Mutating a minibinder against an XRE-family regulator

The starting design was a helical minibinder of 90 residues that sat with its first two helices against the target, an XRE-family DNA-binding transcriptional regulator from Saccharopolyspora.

Target sequence: MYPSLPKLHWNLRMVAAQRGVWKSVTLQNMLAARGHRYSAGKMSALWNGKFQTIKPDDLAALCVTLNCEIGELLSFEPAQTVEPGTRLSLGTTTRETQELSE

Starting binder sequence: SSSDDDEELREFKEMLDRYLERIEAVASASPEAYKRIARKAIKYFLLFVKNNGDPEKVKKVLQYLKKKWAGQEEVQRVLDKMLRRVEEMA

Here is the predicted structure of the unmutated complex.
Amino acid sequence: MYPSLPKLHWNLRMVAAQRGVWKSVTLQNMLAARGHRYSAGKMSALWNGKFQTIKPDDLAALCVTLNCEIGELLSFEPAQTVEPGTRLSLGTTTRETQELSE
Amino acid sequence: SSSDDDEELREFKEMLDRYLERIEAVASASPEAYKRIARKAIKYFLLFVKNNGDPEKVKKVLQYLKKKWAGQEEVQRVLDKMLRRVEEMA
């Protein structure tokens, strides 16, 4: 594996799991019940995080349907051992005060 | 149904495997990232067991993943923790 730039991580399946939703088709049906109809292909892409772009309306539909905040659907993971830059490092890690994992 | 249970188990196995890939990717380089991702993997695992809880099927998935990830010590530690949790529930 190569070192990589920091990445956004798509957490839809964890958020869905927290709401008792374990299958893509279940979420697809929940979305459709609220008027948000997605093709099976689009739903599979959302479920598996296989998209290059996502529309704000898709984010909103997911949040309303799963009763979650956008910040639960996305998280930021820094690159492995390589910091992106000093400002990002300072702004990201300046003060958690918390020890690692106690 | 049995068909629904099999699909949920496959989704669970796939999702755990994705967490393990992330764990392996950071294990020697970032203790903070390792712990954060391991915690998420264990949380996802515990949610599945609580909501779908056939301990024997879950145990088989974990044993399969231990074979697949043989030689990856940090991954094995996470899987061993999950196995202990399943055995405590049995």

All structures were computed rather than measured, as was each verdict on whether binding rose, fell or held.

Helix 1 made mostly polar contacts, including salt bridges from D4 to target K23, from E11 and E14 to target R13, and from R22 to target E77. On helix 2, K43, Y44, L47 and F48 covered a largely nonpolar patch formed by target M14, A17, Q18 and W22. Each mutant was built from and compared with the best design so far, called the template.

The first mutant combined R22E and Y44W. Binder R22 had hydrogen-bonded to target H9 besides pairing with E77, while Y44 rested on target M14, A17 and W22. The pair was predicted to diminish binding greatly, and no reliable bound arrangement emerged. Glutamate may have repelled target E77, or tryptophan may have crowded the patch.

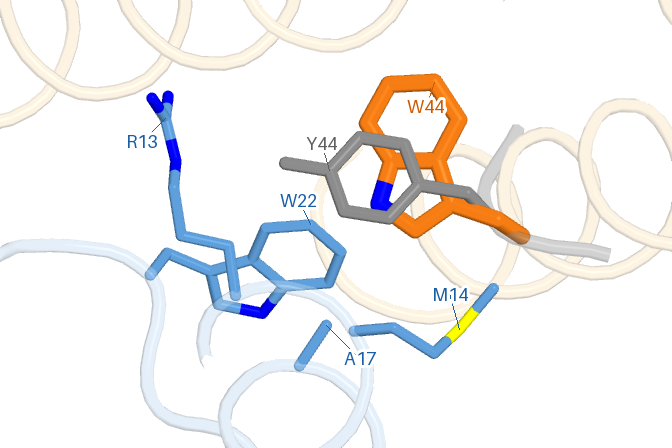
Y44W overlaid on the template's pose near target M14, A17 and W22, with the old side chain gray, the new one orange and target residues blue. In every panel, a dashed line is a polar contact in that particular model; a bond that most other predictions lack is treated as absent in the text.

Next came R18H and A29G in helix 1. R18 had hydrogen-bonded to the side chain and backbone of target N48, and A29 grazed target Q80. This mutant was a poorer predicted binder. The binder moved, and neither new residue held a contact. Histidine probably lacked the reach of arginine, whose bonds may have outweighed its proximity to the positive target R13.

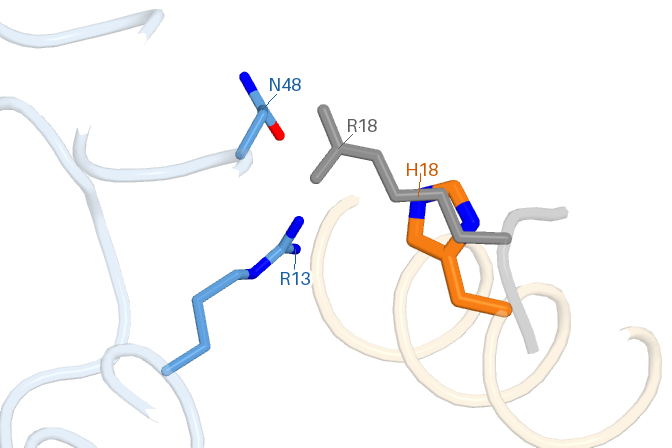
R18H beside target R13 and N48.

E7R and A29P replaced a glutamate lying against target K23 and the alanine near target Q80. The result was far inferior by the score and could not be placed with confidence. Arginine may have repelled the lysine, while proline, lacking a backbone amide hydrogen, may have distorted helix 1.

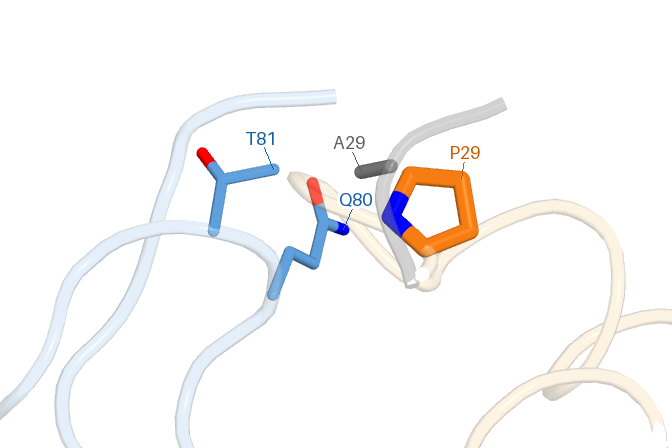
A29P superimposed on the template's pose near target Q80 and T81.

E14D shortened an acid paired with target R13, while K35I and R77K changed residues with no stable target contact. Together they were predicted to boost binding, and this mutant became the template. The pose shifted, D14 kept the salt bridge, and I35 and K77 still had no steady partners. These contacts did not explain the gain.

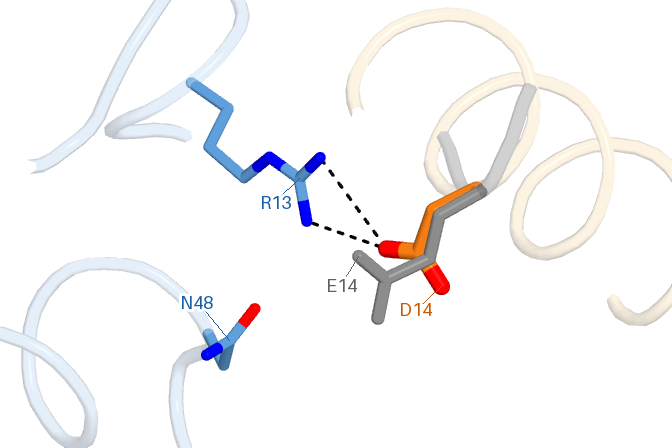
E14D with target R13 and N48.

V26P and A29L altered two helix 1 residues that made no lasting contact in the new template. Predicted binding fell sharply, with no dependable pose. Proline may have disrupted the helix, something it can do without ever touching the target.

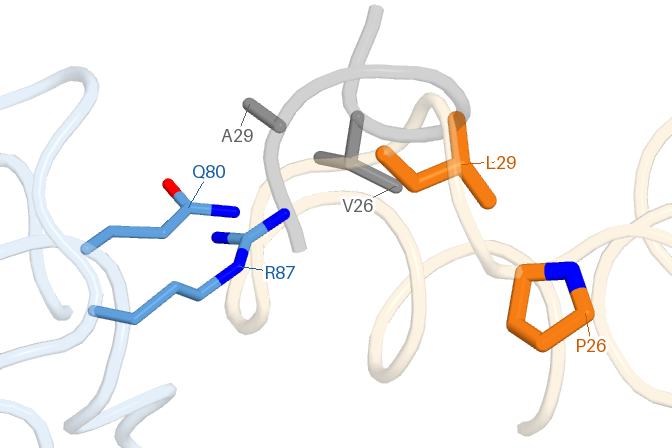
V26P and A29L overlaid on the template's pose near target Q80 and R87.

In helix 2, K40M changed a lysine that brushed target M14 and S75, and L47P a leucine seated on target A17, Q18 and W22. The mutant was a much poorer predicted binder, and its placement was uncertain. Proline plausibly cost both nonpolar packing and helix stability, although K40M could have contributed.

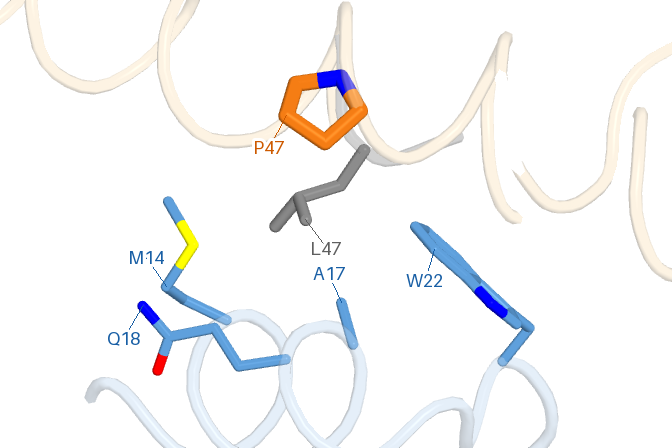
L47P superimposed on the template's pose near target A17, Q18 and W22.

A29E and L47F changed the noncontacting alanine and that same leucine. By the score, this mutant was far inferior. In a shifted pose, E29 found no partner, and F47 lay on target M14, Q18 and W22 but not A17. The rigid ring may have fitted this surface less well than leucine.

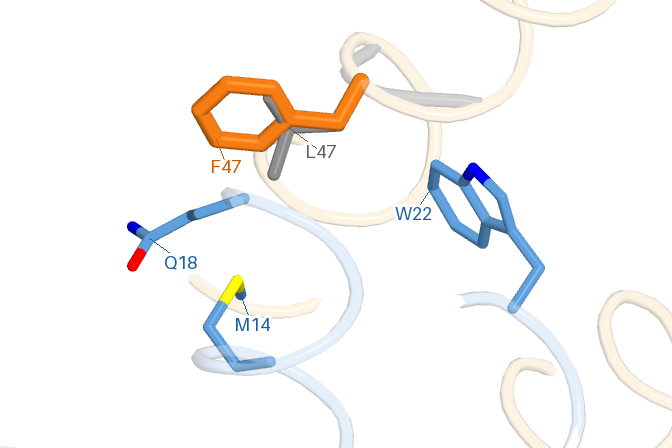
L47F with target M14, Q18 and W22, the template laid onto the new pose.

E8F, V26Q and F48W came together. E8 had lain against target W22 and K23, F48 touched target W22, and V26 had no partner. The three were predicted to diminish binding severely. Both new rings reached target W22, and Q26 skimmed target E77, P78 and Q80, but the binder moved and D4 lost its bridge to target K23. Added aromatic surface apparently could not replace acidic partners for that lysine.

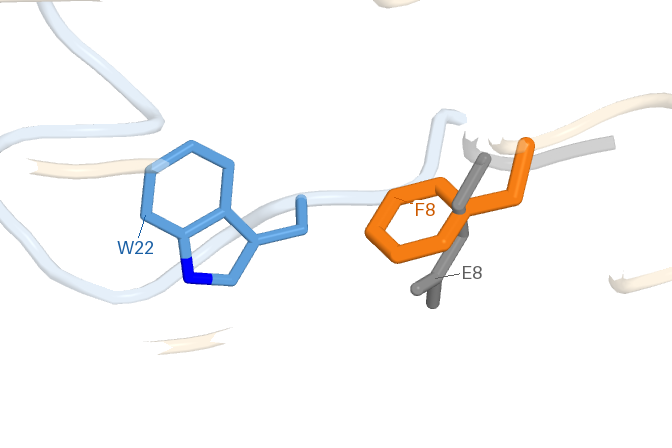
E8F beside target W22, the template laid onto the new pose.

R18H returned with Y44F, changing the arginine bonded to target N48 and removing the hydroxyl from the tyrosine on the nonpolar patch. This was a far poorer predicted binder. As the pose changed, F44 kept the tyrosine's packing partners, while H18 only grazed target R13. Losing the bonds to target N48 was a likely cause, though the hydroxyl may also have mattered.

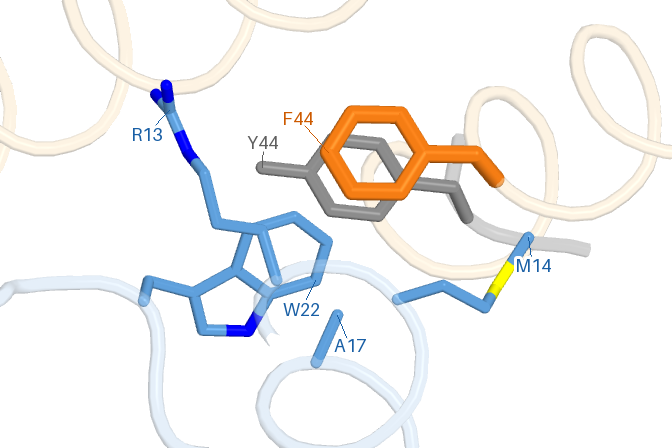
Y44F among target R13, M14, A17 and W22.

R18F replaced the same hydrogen-bonding arginine, and E32V a glutamate with no steady contact. The mutant proved far inferior by the score. The repositioned binder put V32 on target L88, but F18 held nothing and D14 lost its bridge to target R13. This again suggested that position 18 needed a long hydrogen-bond donor.

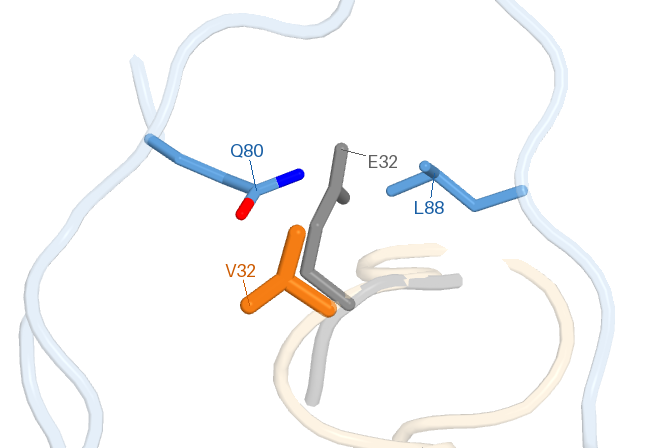
E32V near target Q80 and L88, the template laid onto the new pose.

M15Q, A29L and L47I followed. M15 had leaned on target R13, A29 was free, and L47 covered target A17, Q18 and W22. The combination was predicted to diminish binding. After a shift, Q15 still touched target R13, L29 reached target Q80, and K40 hydrogen-bonded to target S75, but I47 retained only target W22. Isoleucine branches close to the backbone and may have covered the patch less fully.

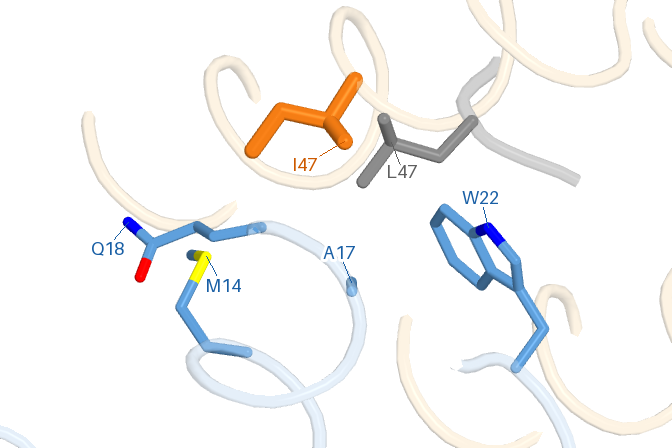
L47I facing target M14, A17, Q18 and W22.

E7H, E11D and R22L all lay in helix 1. E7 had touched target K23, E11 bonded to target R13 and W47, and R22 engaged target H9 and E77. Predicted binding dropped steeply, leaving no trustworthy pose. Aspartate may have been too short for the bonds at position 11, and leucine could not reproduce arginine's polar contacts.

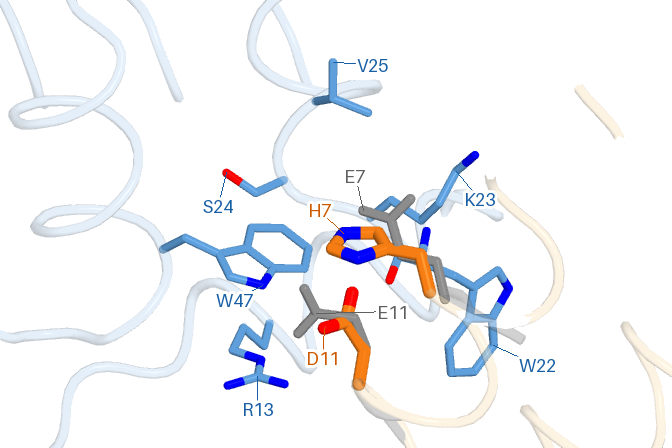
E11D and E7H overlaid on the template's pose near target R13, K23 and W47.

K43T and Y44L changed neighbors that both touched target M14, with Y44 also on target A17 and W22. Predicted binding was about the same, so the template stayed. The binder resettled with T43 just reaching target Q18 and L44 on target M14 and W22. M15 gained target W22 and Y19 gained target M14, while E11 lost its backbone hydrogen bond with target R13. Gains and losses may have cancelled.

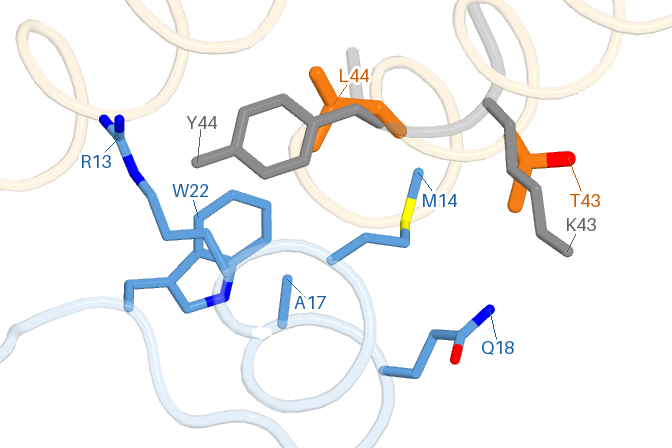
Y44L and K43T near target M14, Q18 and W22.

E8R reversed a charge beside target W22 and K23, while Y44V shrank the tyrosine on the nonpolar patch. The pair gave a much poorer predicted binder. R8 kept only target W22, and V44 met target M14, Q18 and W22. In the altered pose, M15 and Y19 reached target M14 and R22 bonded to target N11, but K43 left target M14 and L47 left target W22. Repulsion from target K23 or an undersized valine could have been responsible.

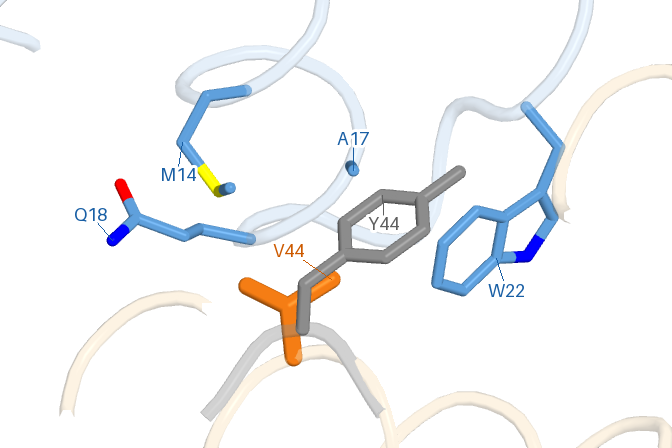
Y44V with target M14, Q18 and W22, the template laid onto the new pose.

Y44L was then paired with N51Q, changing the same tyrosine and an asparagine with no stable contact. This mutant was superior by the score and became the template. L44 sat on target M14 and W22, and Q51 hydrogen-bonded to target W22 and the backbone of target A17. The accompanying shift brought M15, Y19 and I35 onto target W22, M14 and T97, respectively. It cost E11 and R18 their backbone hydrogen bonds and took K43 off target M14. Glutamine's extra reach plausibly helped, but the earlier Y44L mutant also carried K43T, so the comparison did not isolate N51Q.

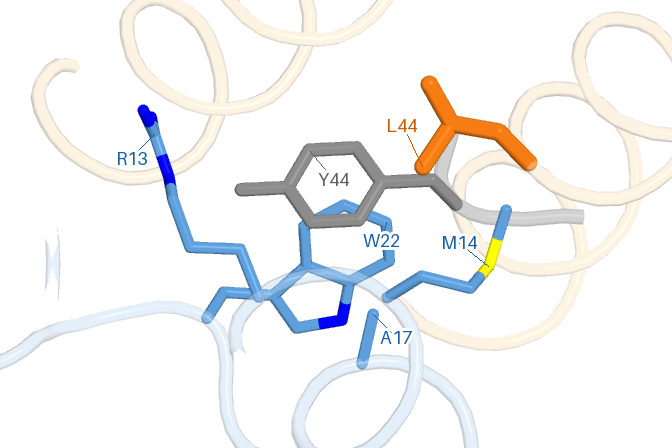
Y44L among target R13, M14, A17 and W22.

D4N, E8Y and L47D changed both acids' contacts with target K23, the contact of E8 with target W22, and a leucine now resting on target Q18. They were predicted to diminish binding greatly, and no convincing complex emerged. Removing two negative charges near the lysine, while adding one beside a nonpolar patch, probably suited neither site.

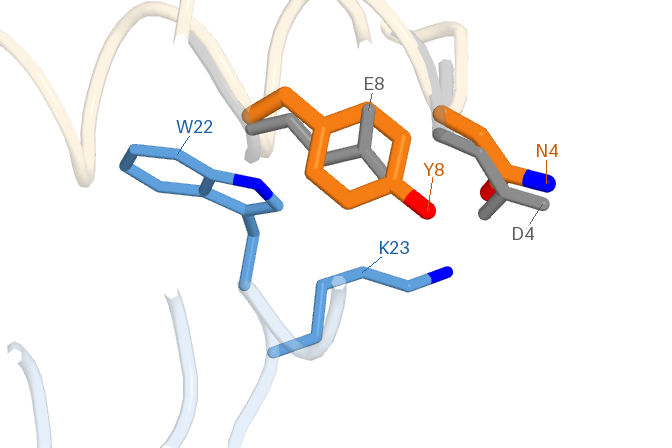
E8Y and D4N superimposed on the template's pose near target W22 and K23.

M15L and E32A replaced a methionine touching target R13, M14 and W22 and a glutamate now touching target T93. The mutant was a better predicted binder and took over as the template. L15 kept only target R13, and A32 had no steady partner, but E11 regained its backbone hydrogen bond with target R13 and F12 settled on target W22. The more compact leucine may have let its neighbors fit better, though E32A could share the credit.

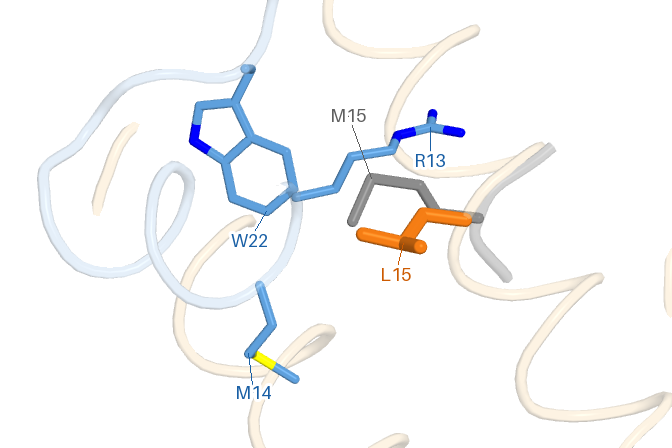
M15L beside target R13, M14 and W22.

L44N changed the leucine on target M14 and W22, and R84A a helix 4 arginine with no stable target contact. The mutant was far inferior by the score and had no well-defined pose. A polar amide was probably a poor match for those nonpolar side chains, although R84A might have affected the binder's fold.

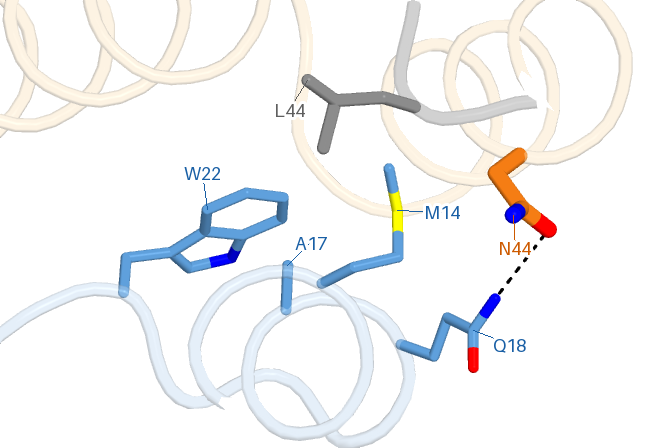
L44N near target M14, A17, Q18 and W22.

The best design overall carried E14D, M15L, E32A, K35I, Y44L, N51Q and R77K. It was a far better predicted binder than the start, with a confidently modelled interface.

Final binder sequence: SSSDDDEELREFKDLLDRYLERIEAVASASPAAYIRIARKAIKLFLLFVKQNGDPEKVKKVLQYLKKKWAGQEEVQKVLDKMLRRVEEMA

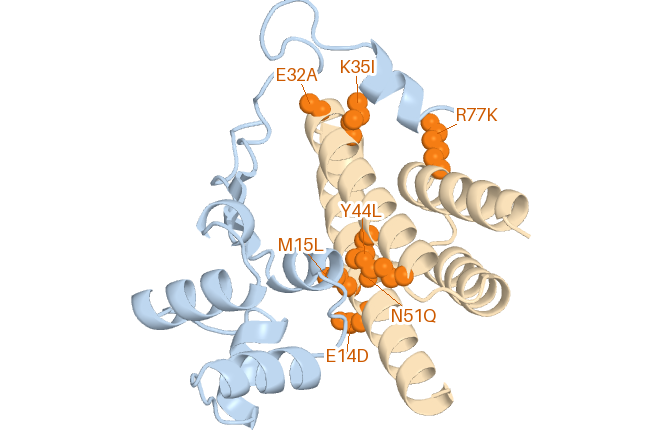
The final complex, with the target pale blue, the binder pale orange and side chains that differ from the start as orange spheres.

Against this target, the predictions favored a helix 1 with well-placed charges: D4, E7 and E8 around target K23, E11 and D14 at target R13, and long arginines at 18 for target N48 and at 22 for target H9 and E77. Between them, F12, L15 and Y19 supplied packing against target W22, R13 and M14, respectively.

On helix 2, they favored leucines at 44 and 47 and phenylalanine at 48 over target M14, Q18 and W22, with glutamine at 51 making hydrogen bonds alongside. The final model also placed Y34, I35 and A38 against target L100, and R39 and the helix 4 residue K81 against target E99, although no mutant isolated the value of these contacts.

Because the mutations came in groups, the warnings were inferences. The predictions argued against prolines in the interface helices, removing the acids near target K23, replacing R18 or R22, putting polar side chains at 44 or 47, and exchanging L47 for a bulkier or differently branched residue.